# Substitutions in a nanobody against a Sulfuricurvum DUF2442 protein

The surface this nanobody covered on the DUF2442 domain-containing protein from Sulfuricurvum sp. combined acidic side chains, an exposed tryptophan, a strand edge and a small hydrophobic patch. All structures and binding outcomes here were computed, not measured.

Target sequence: MKLKEAQNISGYKFLFIFENGEKKEANIEPLISQYISKDETNTAHVDEEWGCLEFKNGSVDIEPKTLYTFVKSV

Starting nanobody: QVQLVESGGGLVQAGGSLRLSCAASGFTVDVWRMEWYRQAPGKEREGVAEILSDGHGTRYADSVKGRFTISRDNAKNTVYLQMNSLKPEDTAVYYCNVRTGPINVKGSTYWGQGTQVTVSA

Here is the predicted structure of the unmutated complex.
Amino acid sequence: MKLKEAQNISGYKFLFIFENGEKKEANIEPLISQYISKDETNTAHVDEEWGCLEFKNGSVDIEPKTLYTFVKSV
Amino acid sequence: QVQLVESGGGLVQAGGSLRLSCAASGFTVDVWRMEWYRQAPGKEREGVAEILSDGHGTRYADSVKGRFTISRDNAKNTVYLQMNSLKPEDTAVYYCNVRTGPINVKGSTYWGQGTQVTVSA
């Protein structure tokens, strides 16, 4: 399930839009806070090829299956 | 401990083919990404091919697109690099690496010892 869009709402809170049209608001602090500070959450972008959520110009990324599984469990 | 063993390198004529293998062991997590890098004499190590943990996503350096194919067999914890239409400029030591965990972070990787590929004109 590829990620299509990620919008940073505040801090670690994001609105995610997946390729199936699903829209999910989630706090991903438990997933990324060890690697991404609050000051760095605005570096978020979606890699169009794989649908990965990337930060810091690709220095940190989350595969779409991992992200979808996490946001679906909350 | 994570261990990576590359194999399949050798000497081949230009236009020939080789298949590299990277066997991995020692993982304690379900999510792991495999990549192939290469380093030619006097050059920096460069990325060649990458495959996502679930095997569905692949990415290639422009210099190898259409000639190299990365694949994985998760039951064997092994990643392959099929190299076709080889050129002298493909001569290098080829390394696999693995990143483990739900988050992929640069610098958080394990490397093999490498396998030499030599392509003669």

Numbering runs sequentially along each chain, without an antibody scheme. Every substitution was made in the binder and compared with the parent, the best design up to that point.

## Leu52Ala

Leu52 in CDR2 rested against target Trp50 and Glu63. Shortening it to alanine was expected to reduce affinity. No reliable binding arrangement emerged, plausibly because a methyl group could not fill the space between them.

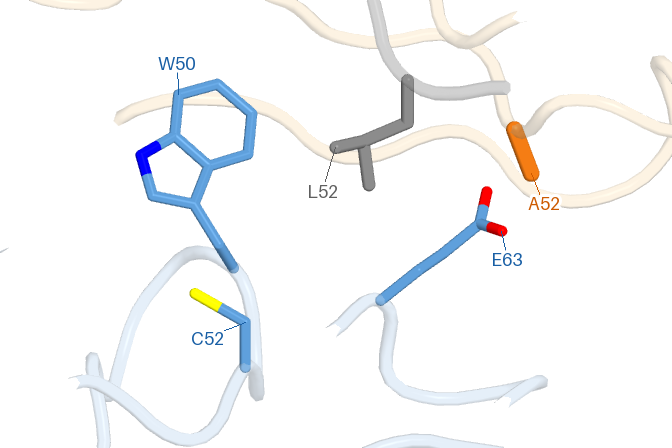
Leu52Ala near target Trp50, Cys52 and Glu63, with the old side chain gray, the new one orange and the target's residues blue. Throughout, dashed lines are the polar contacts of just the one model drawn; a bond that most other predictions lack is treated as absent in the text.

## Ile103Lys

In CDR3, Ile103 lay on target Leu31, Tyr35 and Ile62. Predicted affinity fell with lysine, and the model could not place the binder confidently. Putting a charge into this hydrophobic patch was probably costly.

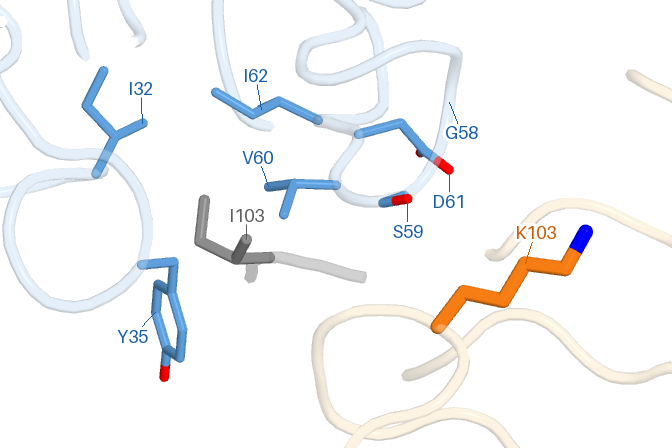
Ile103Lys, overlaid on the parent's pose, near target Ile32, Tyr35 and Ile62.

## Ser53Asn

Ser53 in CDR2 hydrogen-bonded to target Glu63 through both backbone and side chain. Asparagine left expected affinity about the same, so the parent stayed. It kept the backbone bond, leaned on target Glu63 and Lys65, and hydrogen-bonded to target Thr66, apparently an even exchange.

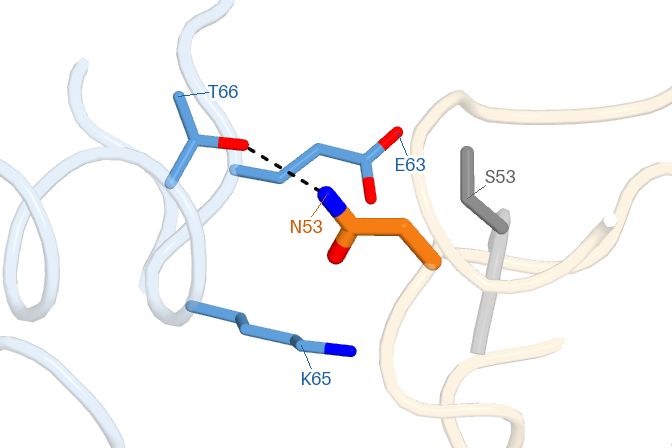
Ser53Asn with target Glu63, Lys65 and Thr66.

## Glu50Gly, Pro102Leu and Ile103Val

Binder Glu50 in CDR2 pressed on target Trp50. In CDR3, Pro102 grazed target Ile62 and Thr66, while Ile103 covered the hydrophobic patch. Together these substitutions were expected to enhance affinity, and this design became the parent.

Leu102 settled on target Thr66, and Val103 kept isoleucine's partners. Gly50 hardly reached the tryptophan, which now met binder Glu35. Binder Leu52 and Asp54 reached target Pro64 and Lys65, respectively, while binder Val105 lost target Val60. Better packing or one less acid near an acidic surface may have helped, but no single substitution could be credited.

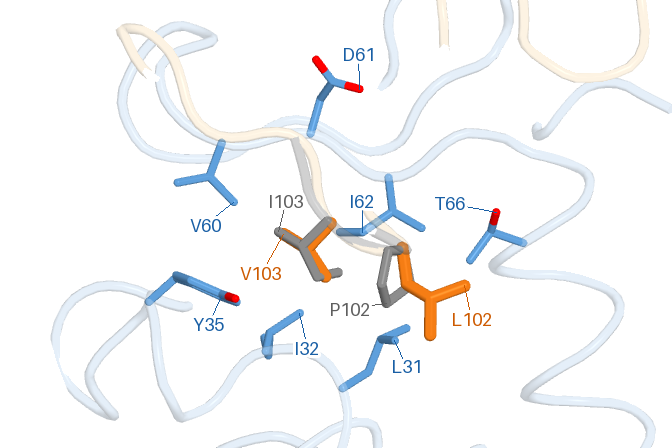
Ile103Val and Pro102Leu near target Leu31, Tyr35, Ile62 and Thr66.

## Ile51Gln

Ile51 in CDR2 only brushed target Trp50. Glutamine made little difference to predicted affinity and was not kept. It was equally peripheral, which probably explained the tolerance, although binder Glu35 lost touch with the tryptophan.

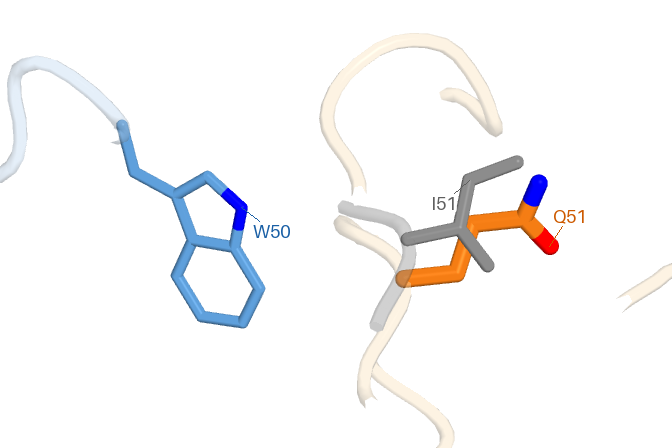
Ile51Gln beside target Trp50.

## Leu52Ala on the Gly50 parent

Leu52 now touched target Trp50, Glu63 and Pro64. Alanine was again expected to reduce affinity. It retained only the tryptophan contact, and target Glu63 lost its salt bridge to binder Arg33 and its bond to the backbone of binder Ser53. Binder Trp32 reached target Glu63 and Pro64, and binder Arg99 paired with target Asp61, apparently without compensating.

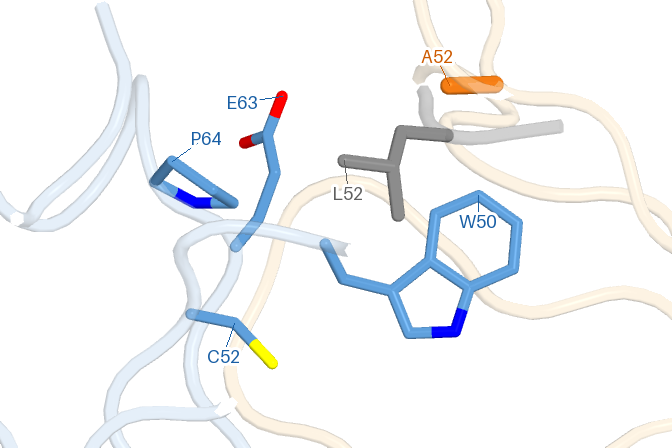
Leu52Ala with target Trp50, Glu63 and Pro64.

## Val105Glu

Val105 in CDR3 sat against target Tyr35. Glutamate lowered expected affinity and gave no dependable model of the complex. A carboxylate likely suited the aromatic ring and acidic surroundings poorly.

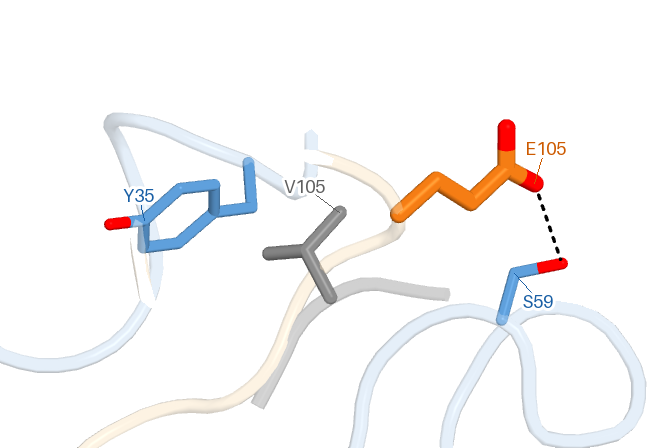
Val105Glu near target Tyr35 and Ser59.

## Asn104Arg

Asn104 in CDR3 paired backbone to backbone with target Asp61 and made a further hydrogen bond to it. Although arginine offered a complementary charge, it was expected to reduce affinity. The binder's placement became uncertain, leaving no contacts to explain why.

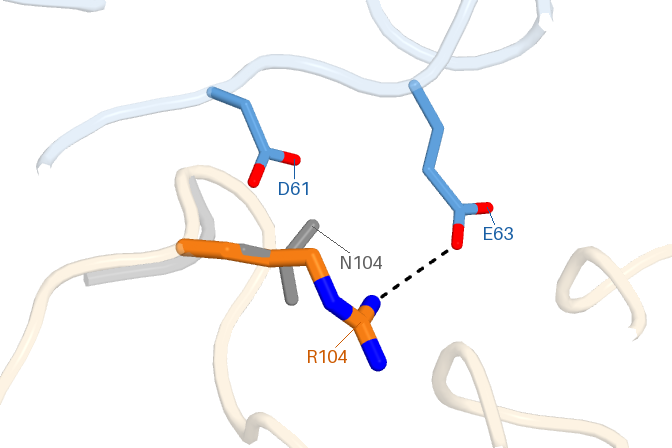
Asn104Arg near target Asp61 and Glu63.

## Thr109Gly

Thr109 in CDR3 had no persistent target contact. Glycine was expected to enhance affinity and was carried forward. It made no lasting contact either, but binder Leu102 gained target Leu31, Val103 lost target Ile62, and Asn104 lost its extra hydrogen bond. Glycine may have let the loop settle differently, though these contacts did not account for the gain.

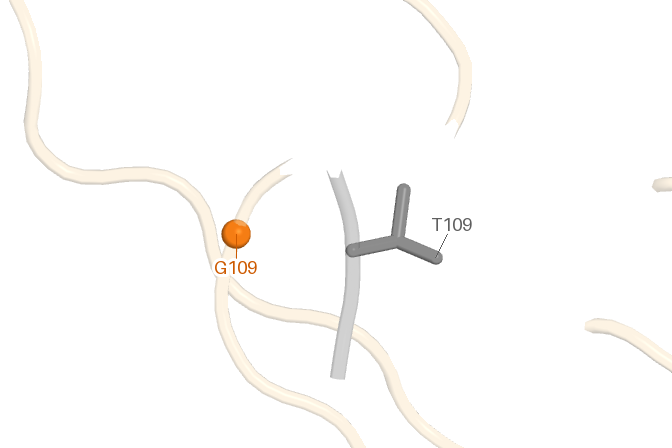
Thr109Gly, with no target residue close enough to draw.

## Asn104Arg on the Gly109 parent

Asn104 still lay against target Asp61, their backbones paired. Predicted affinity dropped with arginine here too. It kept the pairing, formed a salt bridge with that aspartate and hydrogen-bonded to the backbone of target Gly58. The added contacts did not explain the loss, but immobilizing a long, well-hydrated side chain can cost more than a surface salt bridge returns.

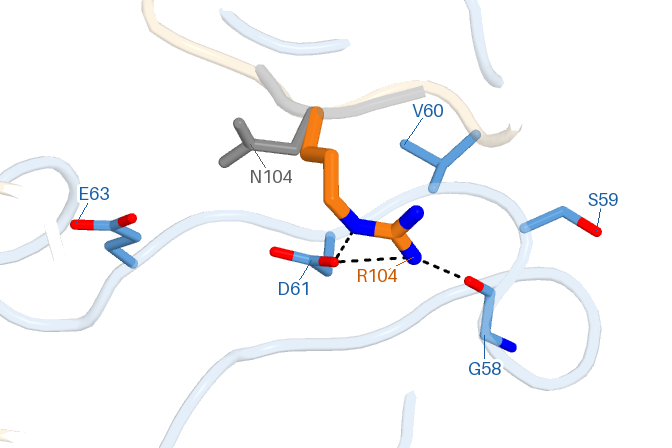
Asn104Arg with target Gly58, Asp61 and Glu63.

## Asn104Asp

This substitution exchanged the amide beside target Asp61 for a similarly sized carboxylate. It was expected to reduce affinity sharply. The backbone pairing survived, and binder Lys65 in the framework reached target Glu49, but the two aspartates sat close together and probably repelled each other.

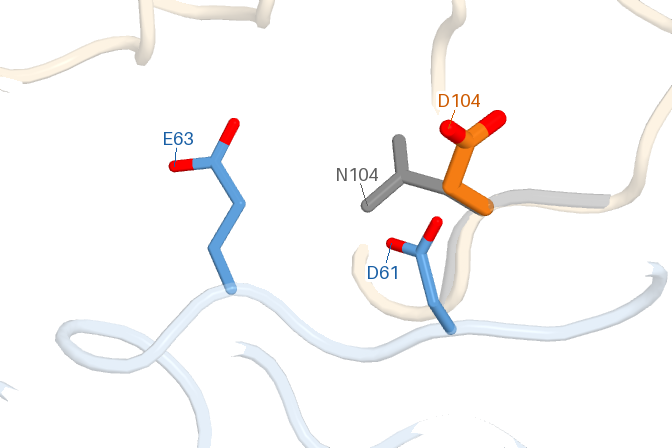
Asn104Asp near target Asp61 and Glu63.

## Leu52Tyr

In this parent, Leu52 contacted target Trp50 and Glu63. A large loss of affinity was predicted for tyrosine. The ring touched both and also target Pro64, but target Glu63 lost the Arg33 salt bridge and the Ser53 backbone bond from the binder. Excess bulk seemed to disturb the same network that alanine had.

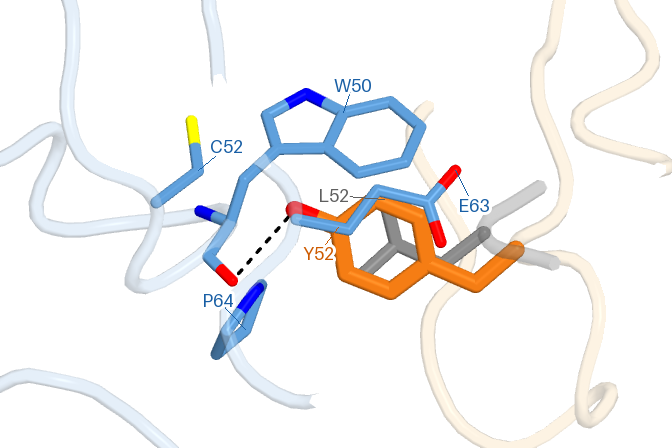
Leu52Tyr with target Trp50, Glu63 and Pro64.

## Leu102Tyr

Leu102 spanned target Leu31 and Thr66. With tyrosine, expected affinity was essentially unchanged, and leucine stayed. The ring kept only the threonine contact, suggesting that reaching target Leu31 from here was not essential.

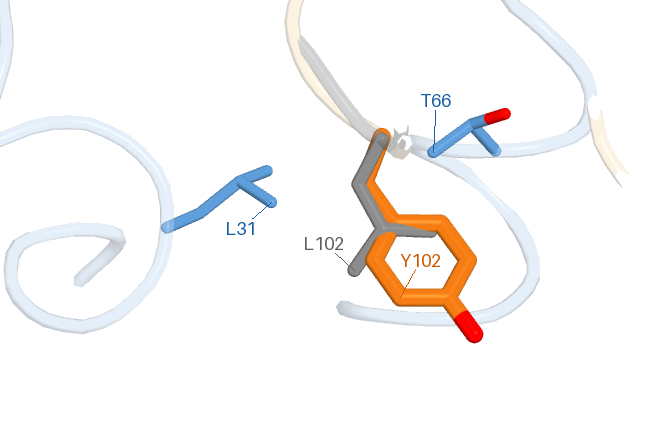
Leu102Tyr near target Leu31 and Thr66.

## Leu52Ile, Asn104Pro and Lys106Glu

Leu52 adjoined target Trp50 and Glu63, while Asn104 and Lys106 in CDR3 paired with the backbones of target Asp61 and Ser59. The combination was expected to reduce affinity greatly, and no trustworthy complex resulted. Proline lacks a backbone NH for strand pairing, glutamate added acid near acid, and isoleucine branches differently from leucine. Any of these could have contributed.

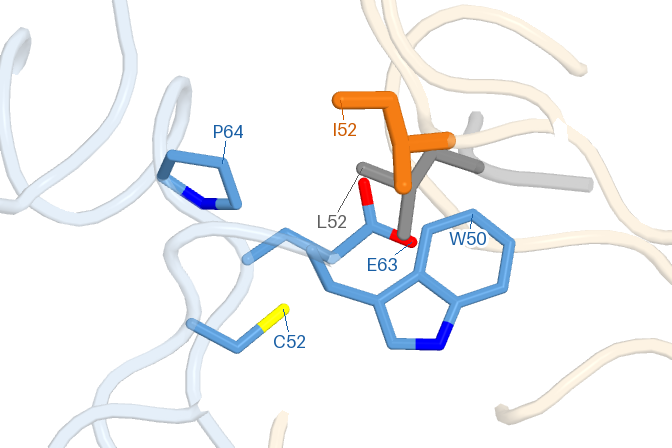
Leu52Ile near target Trp50, Glu63 and Pro64.

## Leu52Thr

Threonine put a smaller, polar side chain where Leu52 met target Trp50 and Glu63. Modelled affinity declined. Both contacts persisted, and binder Lys65 and Asn104 even gained polar interactions, so the contacts alone offered no explanation. Leucine's size and shape probably fitted best.

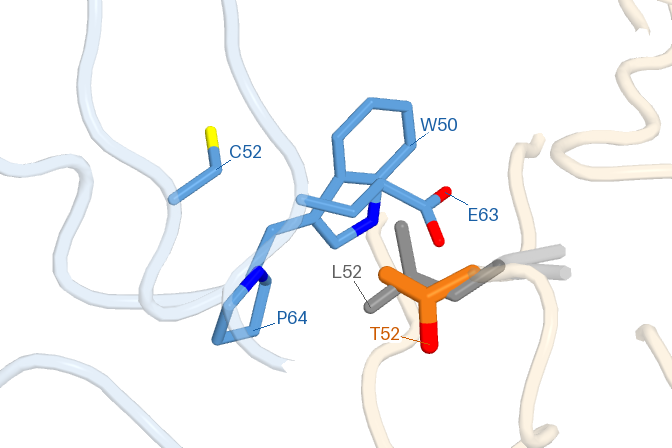
Leu52Thr with target Trp50, Glu63 and Pro64.

## Leu102Pro, Asn104Arg and Lys106Arg

Leu102 touched target Leu31 and Thr66, and Asn104 and Lys106 ran along the target strand. This trio was expected to reduce affinity. Arg104 formed a salt bridge with target Asp61, and Arg106 bonded to the backbone of target Asn57. However, Pro102 made only glancing contacts, and binder Arg33 lost its bridge to target Glu63. Asn104Arg had been unfavorable alone, but the shares here could not be separated.

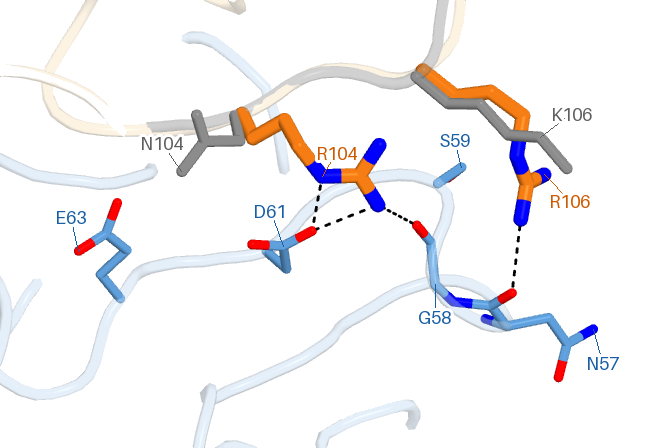
Asn104Arg and Lys106Arg near target Asn57, Ser59 and Asp61.

## Arg99Gln

Arg99 in CDR3 had no stable target partner in the parent. Glutamine was expected to enhance affinity and was kept. It also stayed clear of the target, while binder Lys65 paired with target Glu49 and Val103 regained target Ile62. Both contacts had also appeared in poorer designs, so the reason remained unclear and was perhaps an indirect effect on the loop.

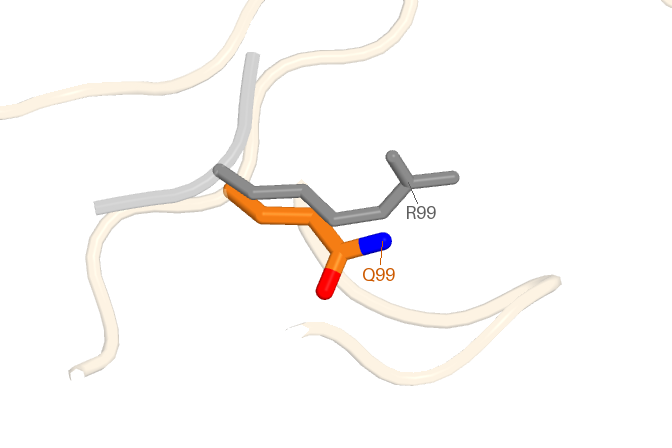
Arg99Gln, with no target residue near enough to show.

## The resulting nanobody

The best design carried Glu50Gly, Arg99Gln, Pro102Leu, Ile103Val and Thr109Gly. Its interface was modelled confidently, and its predicted affinity was far above that of the start.

Final sequence: QVQLVESGGGLVQAGGSLRLSCAASGFTVDVWRMEWYRQAPGKEREGVAGILSDGHGTRYADSVKGRFTISRDNAKNTVYLQMNSLKPEDTAVYYCNVQTGLVNVKGSGYWGQGTQVTVSA

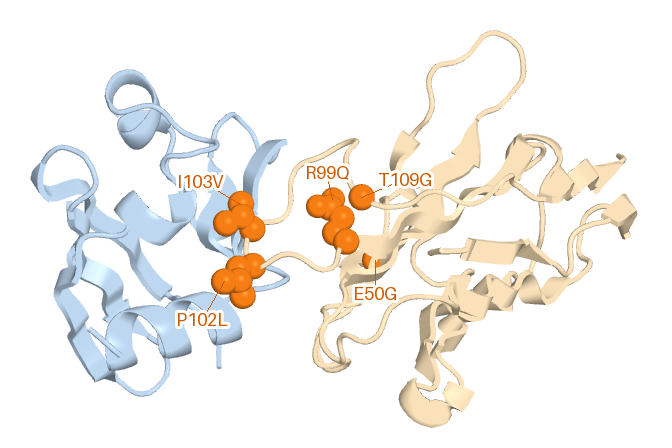
The whole final complex, with the target pale blue, the binder pale orange and side chains that differ from the start as orange spheres.

## What this target wants from a binder

The predictions favored leucine at binder position 52, against target Trp50 and Glu63, over smaller, polar or aromatic replacements. Around it, binder Arg33 bridged target Asp61 and Glu63, Ser53 hydrogen-bonded to target Glu63, and Arg59 and Lys65 met target Asp47, Glu54 and Glu49. The arginines and that lysine were never varied, so their importance was inferred from contacts.

In CDR3, the models favored compact hydrophobic side chains at 103 and 105 for the target's Leu31, Tyr35 and Ile62 patch, with leucine or tyrosine at 102. Binder positions 104 and 106 supplied backbone pairing to target Asp61 and Ser59, and small, neutral asparagine suited 104. Away from the contacts, Gln99 and Gly109 were preferred.

The predictions argued against charges on the hydrophobic patch, arginine or especially aspartate at 104, and substitutions that disturbed the bonds to target Glu63.